A binder for this site on CutA, a divalent-cation tolerance protein from Myxococcota, faces a mixed chemical problem: small hydrophobic side chains lie among glutamates and arginines, on helices and adjoining loops. The binder here is a nanobody. All structures and verdicts on binding are predictions of the interface, and none rests on experiment.

Target sequence: MSEPGLRVLLCTAPAEVAPTLARQLLEARLIACANLLPGARALYWWEGELQDEEEVLMLMETPSERAAEAIAALEQAHPYEVPKILGLDPHAVNGPYLEWLRTVTRASAG

Starting nanobody: EVQLVESGGGVVQPGGSLRLSCVASRITVSSNVMAWYRQTPGNQRDWLATIFNNGNTIYADSVKGRFTVSRDNAKNTVYLQMNSLRPEDTALYYCRDNTNDYWGQGTLVTVSS

Folding the sequences together gives this model.
Amino acid sequence: MSEPGLRVLLCTAPAEVAPTLARQLLEARLIACANLLPGARALYWWEGELQDEEEVLMLMETPSERAAEAIAALEQAHPYEVPKILGLDPHAVNGPYLEWLRTVTRASAG
Amino acid sequence: EVQLVESGGGVVQPGGSLRLSCVASRITVSSNVMAWYRQTPGNQRDWLATIFNNGNTIYADSVKGRFTVSRDNAKNTVYLQMNSLRPEDTALYYCRDNTNDYWGQGTLVTVSS
């Protein structure tokens, strides 16, 4: 069974930085789209203390061959010491979206 | 059309160093996201390093700490400094303009005793 050739990236970030991270990746052609979903409540242990913070969930898509570069870019620019960045392999994608995704992650001049 | 010309490849012993250059025309390297890739026979091109418009850099795990990407805006040139070279670094090295999806023709690096 062949893969659709794209990777879904999930990343959480503070609301004040999520748009900046998304813009950087889009301008670098490392992702096709970023949906920024506000209102995520992050509960987790950190240094022995239970944290309770508000975050934005970033939903992004990229061609599979760009995923390592996109993850590295998110890590470098992310304000957290240990950011959450997850890559998921979708089972399927509709053809027109995949075609659009490949187009926008390449230069239009070519 | 955009042209990217790599140079600086050659034969070097393990543990040695090389600096690759990528001279660009018809684009400004500081206005584009530029990257280095390499390819061994029968394999896909592997991403190595990227330099962003603002000068920030990122690296693949396999080369982090050994390779450094940089640029000289006055010369419209991107560099890849490769230190502590290993036989598995033997490959054809490509410069890419990620923004416009253009590739150079590559420069060969051979790491051999």
């Amino acid at each position: 069974m062949s893969e659709p050739g794209l990777r879904v990236l999930l990343c959480t970030a503070p609301a004040e930085v999520a748009p900046t991270l998304a813009r950087q990746l889009l301008e670098a052609r490392l992702i096709a789209c970023a949906n920024l979903l506000p209102g995520a409540r992050a509960l987790y242990w950190w240094e022995g203390e239970l944290q309770d913070e508000e975050e934005v969930l970033m939903l992004m898509e990229t061609p599979s061959e760009r995923a390592a570069e996109a993850i590295a870019a998110l890590e470098q620019a992310h304000p957290y010491e240990v950011p959450k960045i997850l890559g998921l392999d979708p089972h399927a994608v509709n053809g027109p979206y995949l075609e659009w995704l490949r187009t926008v992650t390449r230069a239009s001049a070519g | 059309e955009v042209q990217l010309v790599e140079s600086g490849g050659g034969v070097v012993q393990p543990g040695g160093s090389l600096r690759l250059s990528c001279v660009a025309s018809r684009i400004t390297v500081s206005s584009n996201v530029m990257a280095w890739y390499r390819q061994t026979p029968g394999n896909q091109r592997d991403w190595l390093a990227t330099i962003f418009n603002n000068g920030n850099t990122i690296y693949a795990d396999s080369v982090k700490g050994r390779f450094t990407v940089s640029r000289d805006n006055a010369k419209n040139t991107v560099y890849l400094q490769m230190n502590s070279l290993r036989p598995e670094d033997t490959a054809l090295y490509y410069c890419r303009d990620n923004t416009n999806d253009y590739w150079g023709q590559g420069t060969l690096v051979t790491v051999s005793s």

Numbering is sequential along each chain, with no antibody scheme. Initially, the binder's Val33 and Phe52 rest on target Ala28, and Phe52 also reaches Leu30. Binder Trp47 and Ile58 cover the target helix around Ala72, while Tyr37, Thr50 and Asn98 hydrogen-bond to target Glu69. Every swap is in the binder, and each round is compared with the parent sequence, the best design so far.

When it comes to Asp101Gly/Tyr102Thr, predicted binding gets much better. In CDR3, Asp101 lay against target Arg106, which glycine only grazes, and binder Arg96 gains a hydrogen bond to that arginine's backbone. Position 102 has no lasting contact either way. Glycine may let the loop settle closer, though neither swap is tested alone. Both enter the parent sequence.

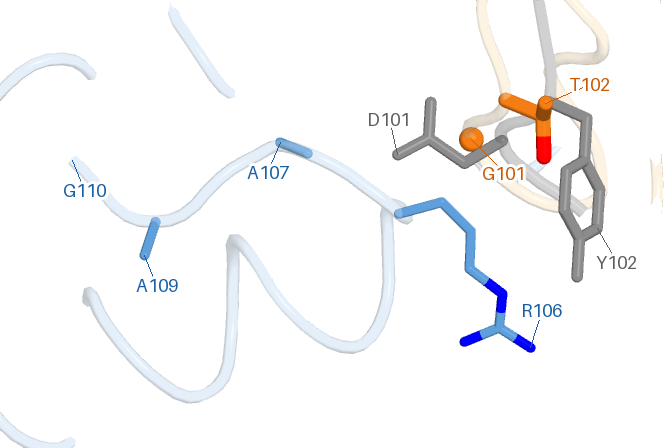
Asp101Gly/Tyr102Thr near target Arg106 and Ala107, with old side chains gray, new ones orange and target residues blue. Here and below, any dashes link polar atoms that lie close in one sampled model; only those that persist from model to model count as bonds in the text.

Following Thr50Val/Asn56Pro, the binder is expected to hold the target far less tightly. The model cannot place it reliably. In CDR2, valine lacks the hydroxyl that Thr50 offers target Glu69, and proline constrains the backbone where Asn56 brushed target Gln76. Either could be responsible, and the parent stands.

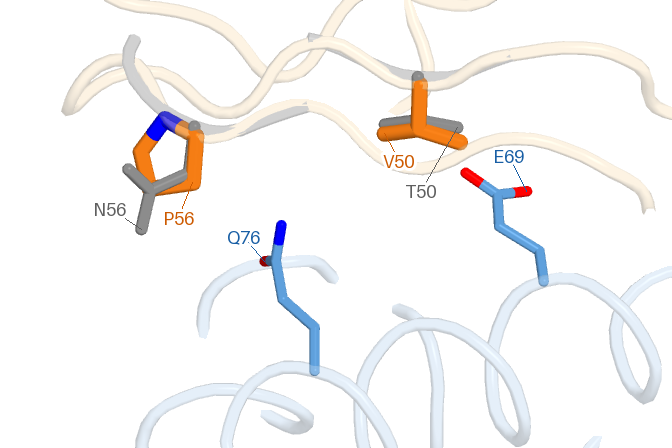
Thr50Val/Asn56Pro overlaid on the parent's pose, with target Glu69 and Gln76.

According to the structural model, Ile58Tyr/Arg96Asp sharply decreases binding. No dependable pose emerges. Ile58 fitted against target Ala72, Ala73 and Gln76, where a ring may be too bulky. Aspartate would relieve the like-charge pairing of Arg96 with target Arg66, but cannot reproduce its long reach to the Arg106 backbone.

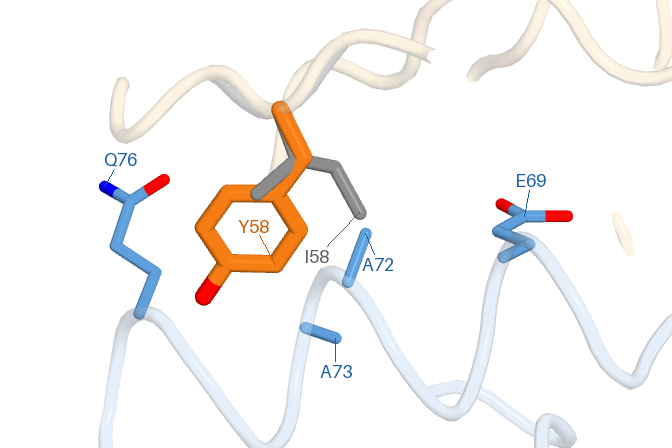
Ile58Tyr beside target Glu69, Ala72, Ala73 and Gln76.

With Thr28Ser/Gly101Asp, computed binding gets much worse. Binder position 28, in CDR1, has no persistent contact before or after. The restored aspartate leans on target Arg106 and forms a salt bridge with Arg66, so the contacts do not explain the decline. Losing glycine's flexibility may cost more than the ion pair returns.

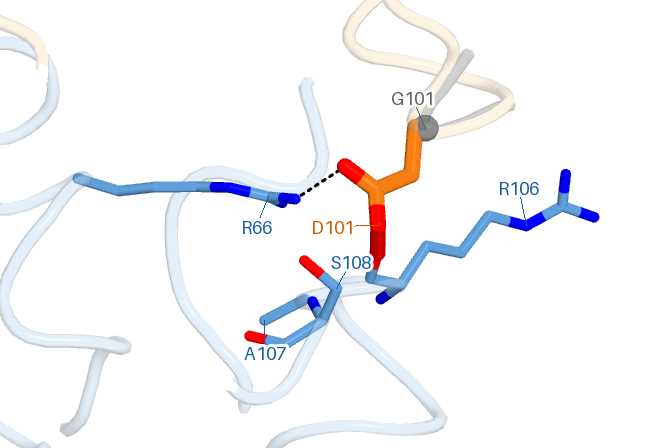
Gly101Asp with target Arg66, Arg106 and Ala107.

Following Thr99Tyr/Gly101Asp, the binder is predicted to bind less tightly. Thr99 made a backbone hydrogen bond to target Arg106, whereas the tyrosine lies against target Glu27 and Ala28. Asp101 only skims Arg106, and binder Arg96 loses its bond there. CDR3 seems to slip from its anchor, and the parent is kept.

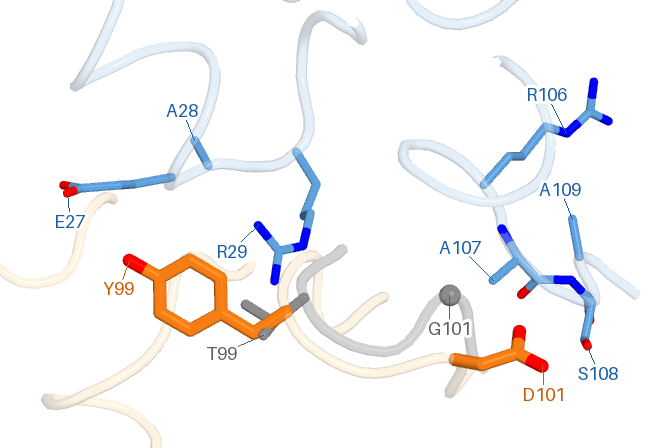
Thr99Tyr/Gly101Asp among target Glu27, Ala28, Arg29 and Arg106.

The structural model has Phe52Trp/Ile58Val greatly decreasing binding. The docking becomes uncertain. Phe52 covered target Ala28 and Leu30, and Ile58 the helix at Ala72 and Ala73. Enlarging one hydrophobic side chain while shrinking the other may spoil the fit of CDR2 across these patches.

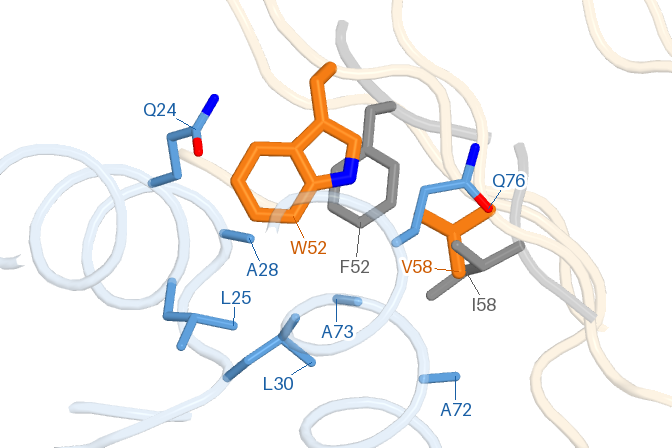
Phe52Trp/Ile58Val with target Ala28, Leu30, Ala72, Ala73 and Gln76.

Now, when it comes to Phe52Leu/Gly101Tyr, predicted binding falls steeply. No convincing complex is found. Leucine gives up the flat aromatic face presented to target Ala28 and Leu30, while tyrosine adds bulk where glycine just met target Arg106.

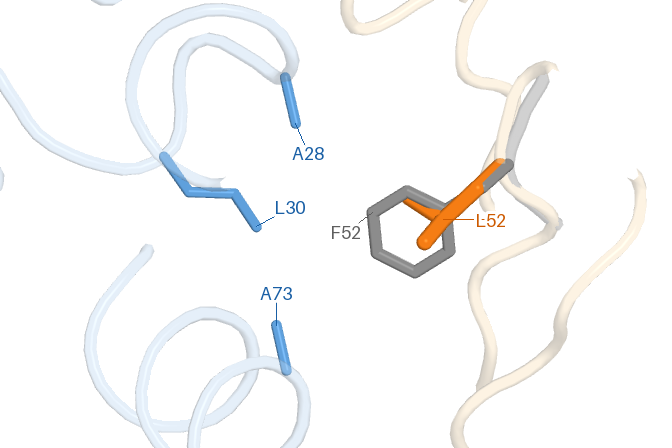
Phe52Leu overlaid on the parent's pose, with target Ala28, Leu30 and Ala73.

Following Ile58Val/Arg96Leu, the binder is expected to bind more weakly. Valine keeps target Ala72 and Gln76 but loses Ala73. Leucine removes the like charge near target Arg66, along with the bond to the Arg106 backbone. Binder Phe52 leaves Ala28 and Leu30 for Ala73, and Thr99 lets go of Arg106. New links, from binder Arg45 to target Glu65 and binder Asn98 to Arg66, apparently do not compensate.

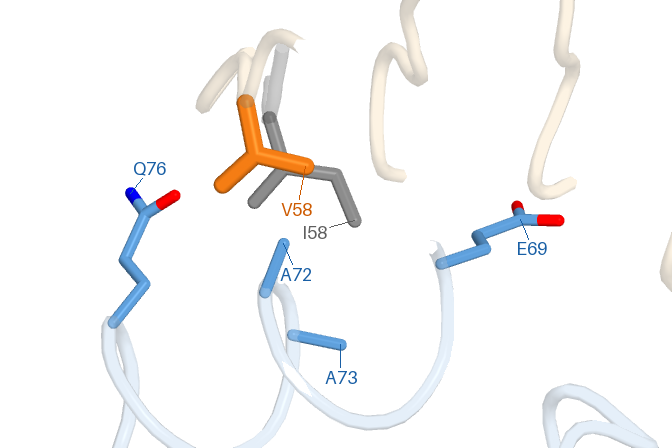
Ile58Val beside target Glu69, Ala72, Ala73 and Gln76.

According to the model, Ala35Tyr/Gly101Arg strongly decreases binding. The binder has no trustworthy placement. Ala35, in CDR1, sat at the edge of target Glu69, whose hydrogen bonds a tyrosine could crowd. Arginine at 101 would bring positive charge toward target Arg106.

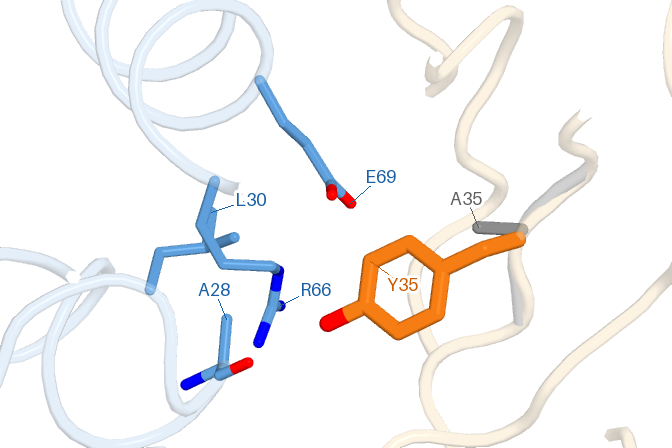
Ala35Tyr overlaid on the parent's pose, with target Ala28, Leu30, Arg66 and Glu69.

For Asn98Tyr/Gly101Phe, predicted binding gets far worse. The model settles on no clear arrangement. The compact amide of Asn98 hydrogen-bonded to target Glu69, a geometry tyrosine is unlikely to match, and phenylalanine may crowd the loop beside target Arg106.

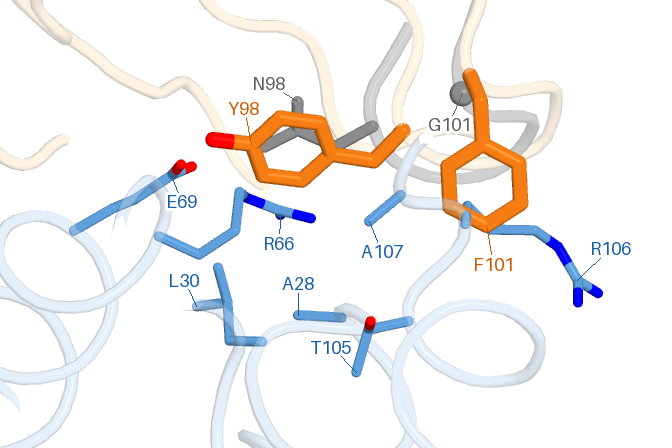
Asn98Tyr/Gly101Phe overlaid on the parent's pose, with target Arg66, Glu69 and Arg106.

Following Thr99Tyr/Asn100Tyr, the binder is predicted to bind more tightly. Tyr99 retains the backbone bond to target Arg106, and Tyr100, like the asparagine, only grazes that residue. Binder Arg45 gains a salt bridge with target Glu65 and Arg96 settles against Arg66, although Phe52 leaves Ala28. The benefit may come from a repositioned interface more than from the rings themselves. Thr99Tyr fared worse alongside Asp101, so its context appears to matter. Both tyrosines join the parent sequence.

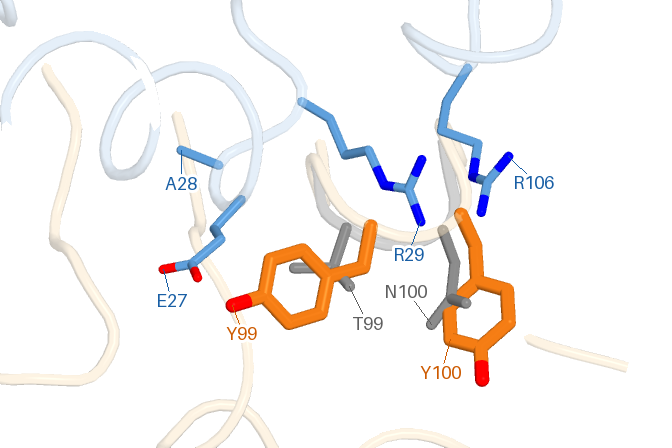
Thr99Tyr/Asn100Tyr with target Glu27, Ala28, Arg29 and Arg106.

In the structural model, Thr57Leu/Gly101Glu greatly decreases binding. Leu57, in CDR2, preserves the backbone bond to target Gln76. Glutamate forms salt bridges with target Arg66 and Arg106 but approaches the like charge of Glu65. Binder Thr50, Phe52 and Tyr99 gain packing, yet Tyr37 loses its bond to Arg66, Arg45 its bridge to Glu65, and Arg96 its hold on the Arg106 backbone. The new ion pairs seem to displace a better network.

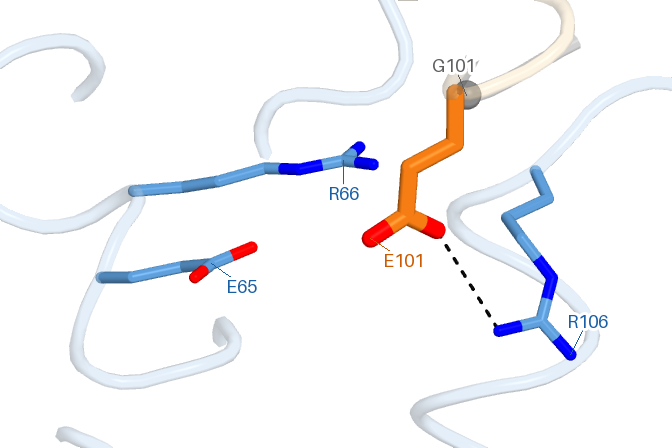
Gly101Glu among target Glu65, Arg66 and Arg106.

When it comes to Val33Ile/Tyr99Lys, computed binding gets much worse. Isoleucine still meets target Ala28 from CDR1, and lysine keeps the backbone bond to Arg106, but binder Phe52 loses target Leu30. The extra carbon may nudge Phe52 away, or lysine may sit poorly near the target's arginines.

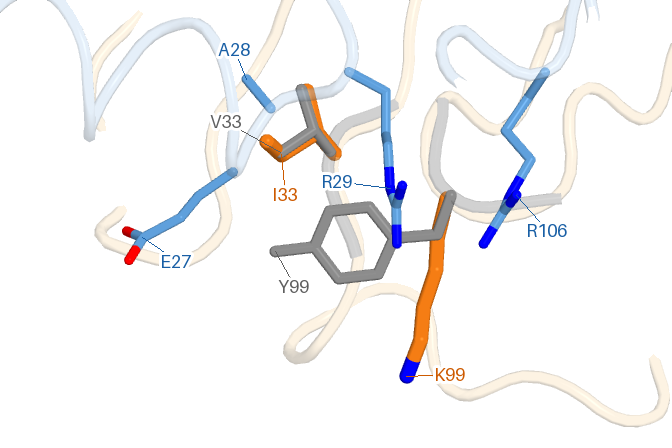
Val33Ile/Tyr99Lys with target Glu27, Ala28, Arg29 and Arg106.

Following Ile58Met/Asn98Asp, the binder is expected to bind far less tightly. Its position is unresolved. In the current parent, Asn98 hydrogen-bonds to target Arg66, Glu69 and the Ala28 backbone. Aspartate loses the amide's donor group and would face Glu69 with like charge, while flexible methionine may fit target Ala72 and Ala73 less snugly than isoleucine.

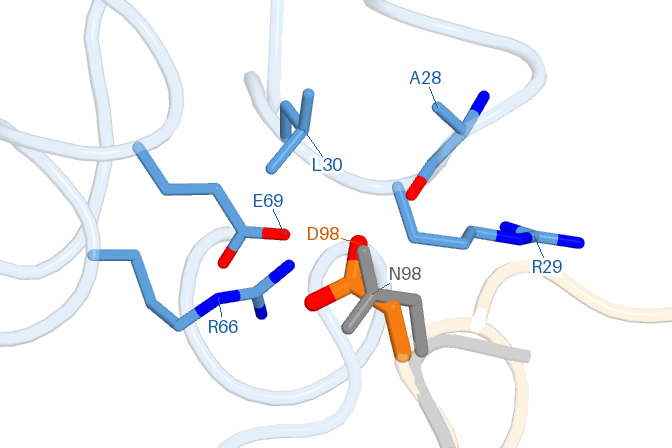
Asn98Asp overlaid on the parent's pose, with target Ala28, Arg66 and Glu69.

According to the structural model, Ala35Ser/Asn98His sharply decreases binding. No credible pose remains. Serine adds a hydroxyl where alanine lightly met target Glu69. Histidine can both donate and accept hydrogen bonds, but its ring may not fit where Asn98 links that glutamate to target Arg66 and Ala28.

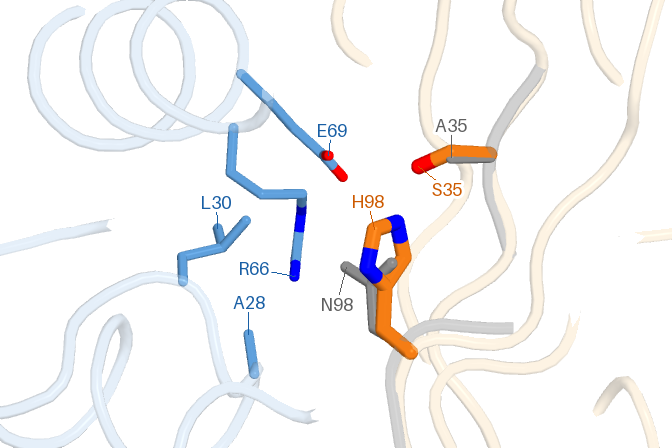
Ala35Ser/Asn98His overlaid on the parent's pose, with target Ala28, Leu30, Arg66 and Glu69.

With Tyr100Phe/Gly101Val, predicted binding drops heavily. The complex cannot be modelled with assurance. Both original residues only brushed target Arg106, so lost contacts explain little. Branched valine may forbid a loop shape that glycine allows, though the missing tyrosine hydroxyl could also matter.

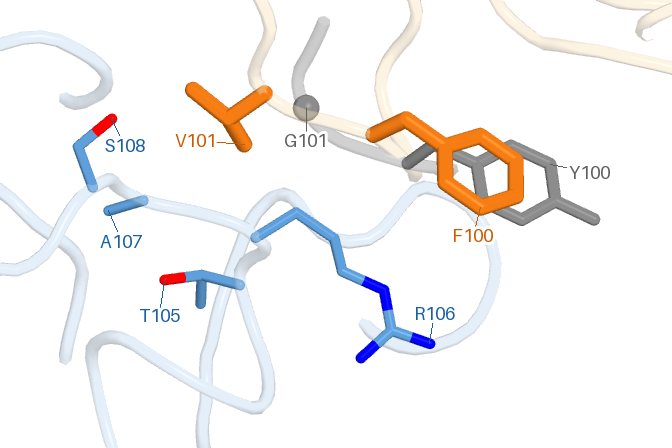
Tyr100Phe/Gly101Val overlaid on the parent's pose, with target Thr105, Arg106 and Ala107.

The best design carries Thr99Tyr/Asn100Tyr/Asp101Gly/Tyr102Thr, all in CDR3. Its interface is modelled with confidence, and its predicted binding is far better than that of the starting nanobody.

Final sequence: EVQLVESGGGVVQPGGSLRLSCVASRITVSSNVMAWYRQTPGNQRDWLATIFNNGNTIYADSVKGRFTVSRDNAKNTVYLQMNSLRPEDTALYYCRDNYYGTWGQGTLVTVSS

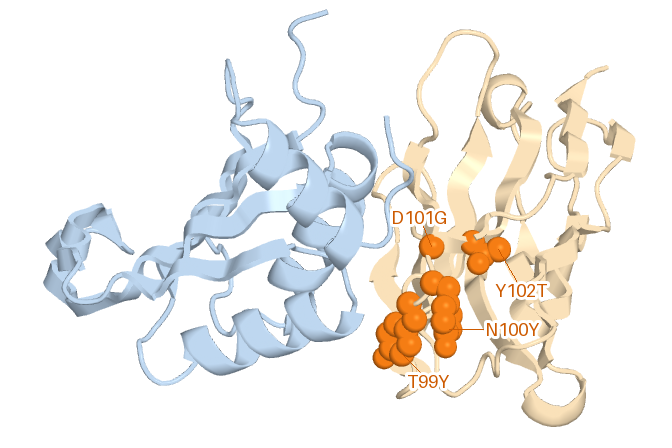
The final complex, with the target pale blue, the binder pale orange and side chains that differ from the start as orange spheres.

The predictions favor a binder that surrounds target Glu69 with neutral hydrogen-bond donors: Tyr37, Thr50 and the compact amide of Asn98. They favor close hydrophobic fits, with binder Val33 on target Ala28, Phe52 on Leu30, and Trp47 and Ile58 on the helix around Ala72. Binder Arg45 pairs with target Glu65, and the Thr57 backbone holds Gln76. Target Arg106 is held by the Tyr99 backbone and by Arg96, which is retained despite the neighboring charge of target Arg66. Tyrosines at binder 99 and 100 do well together, with glycine at 101.

Since swaps always come in pairs, the cautions are inferences. The predictions argue against any side chain tried at 101, even an acid that makes salt bridges, and against replacing Arg96 or Asn98, resizing Phe52 or Ile58, or enlarging Ala35 beside target Glu69.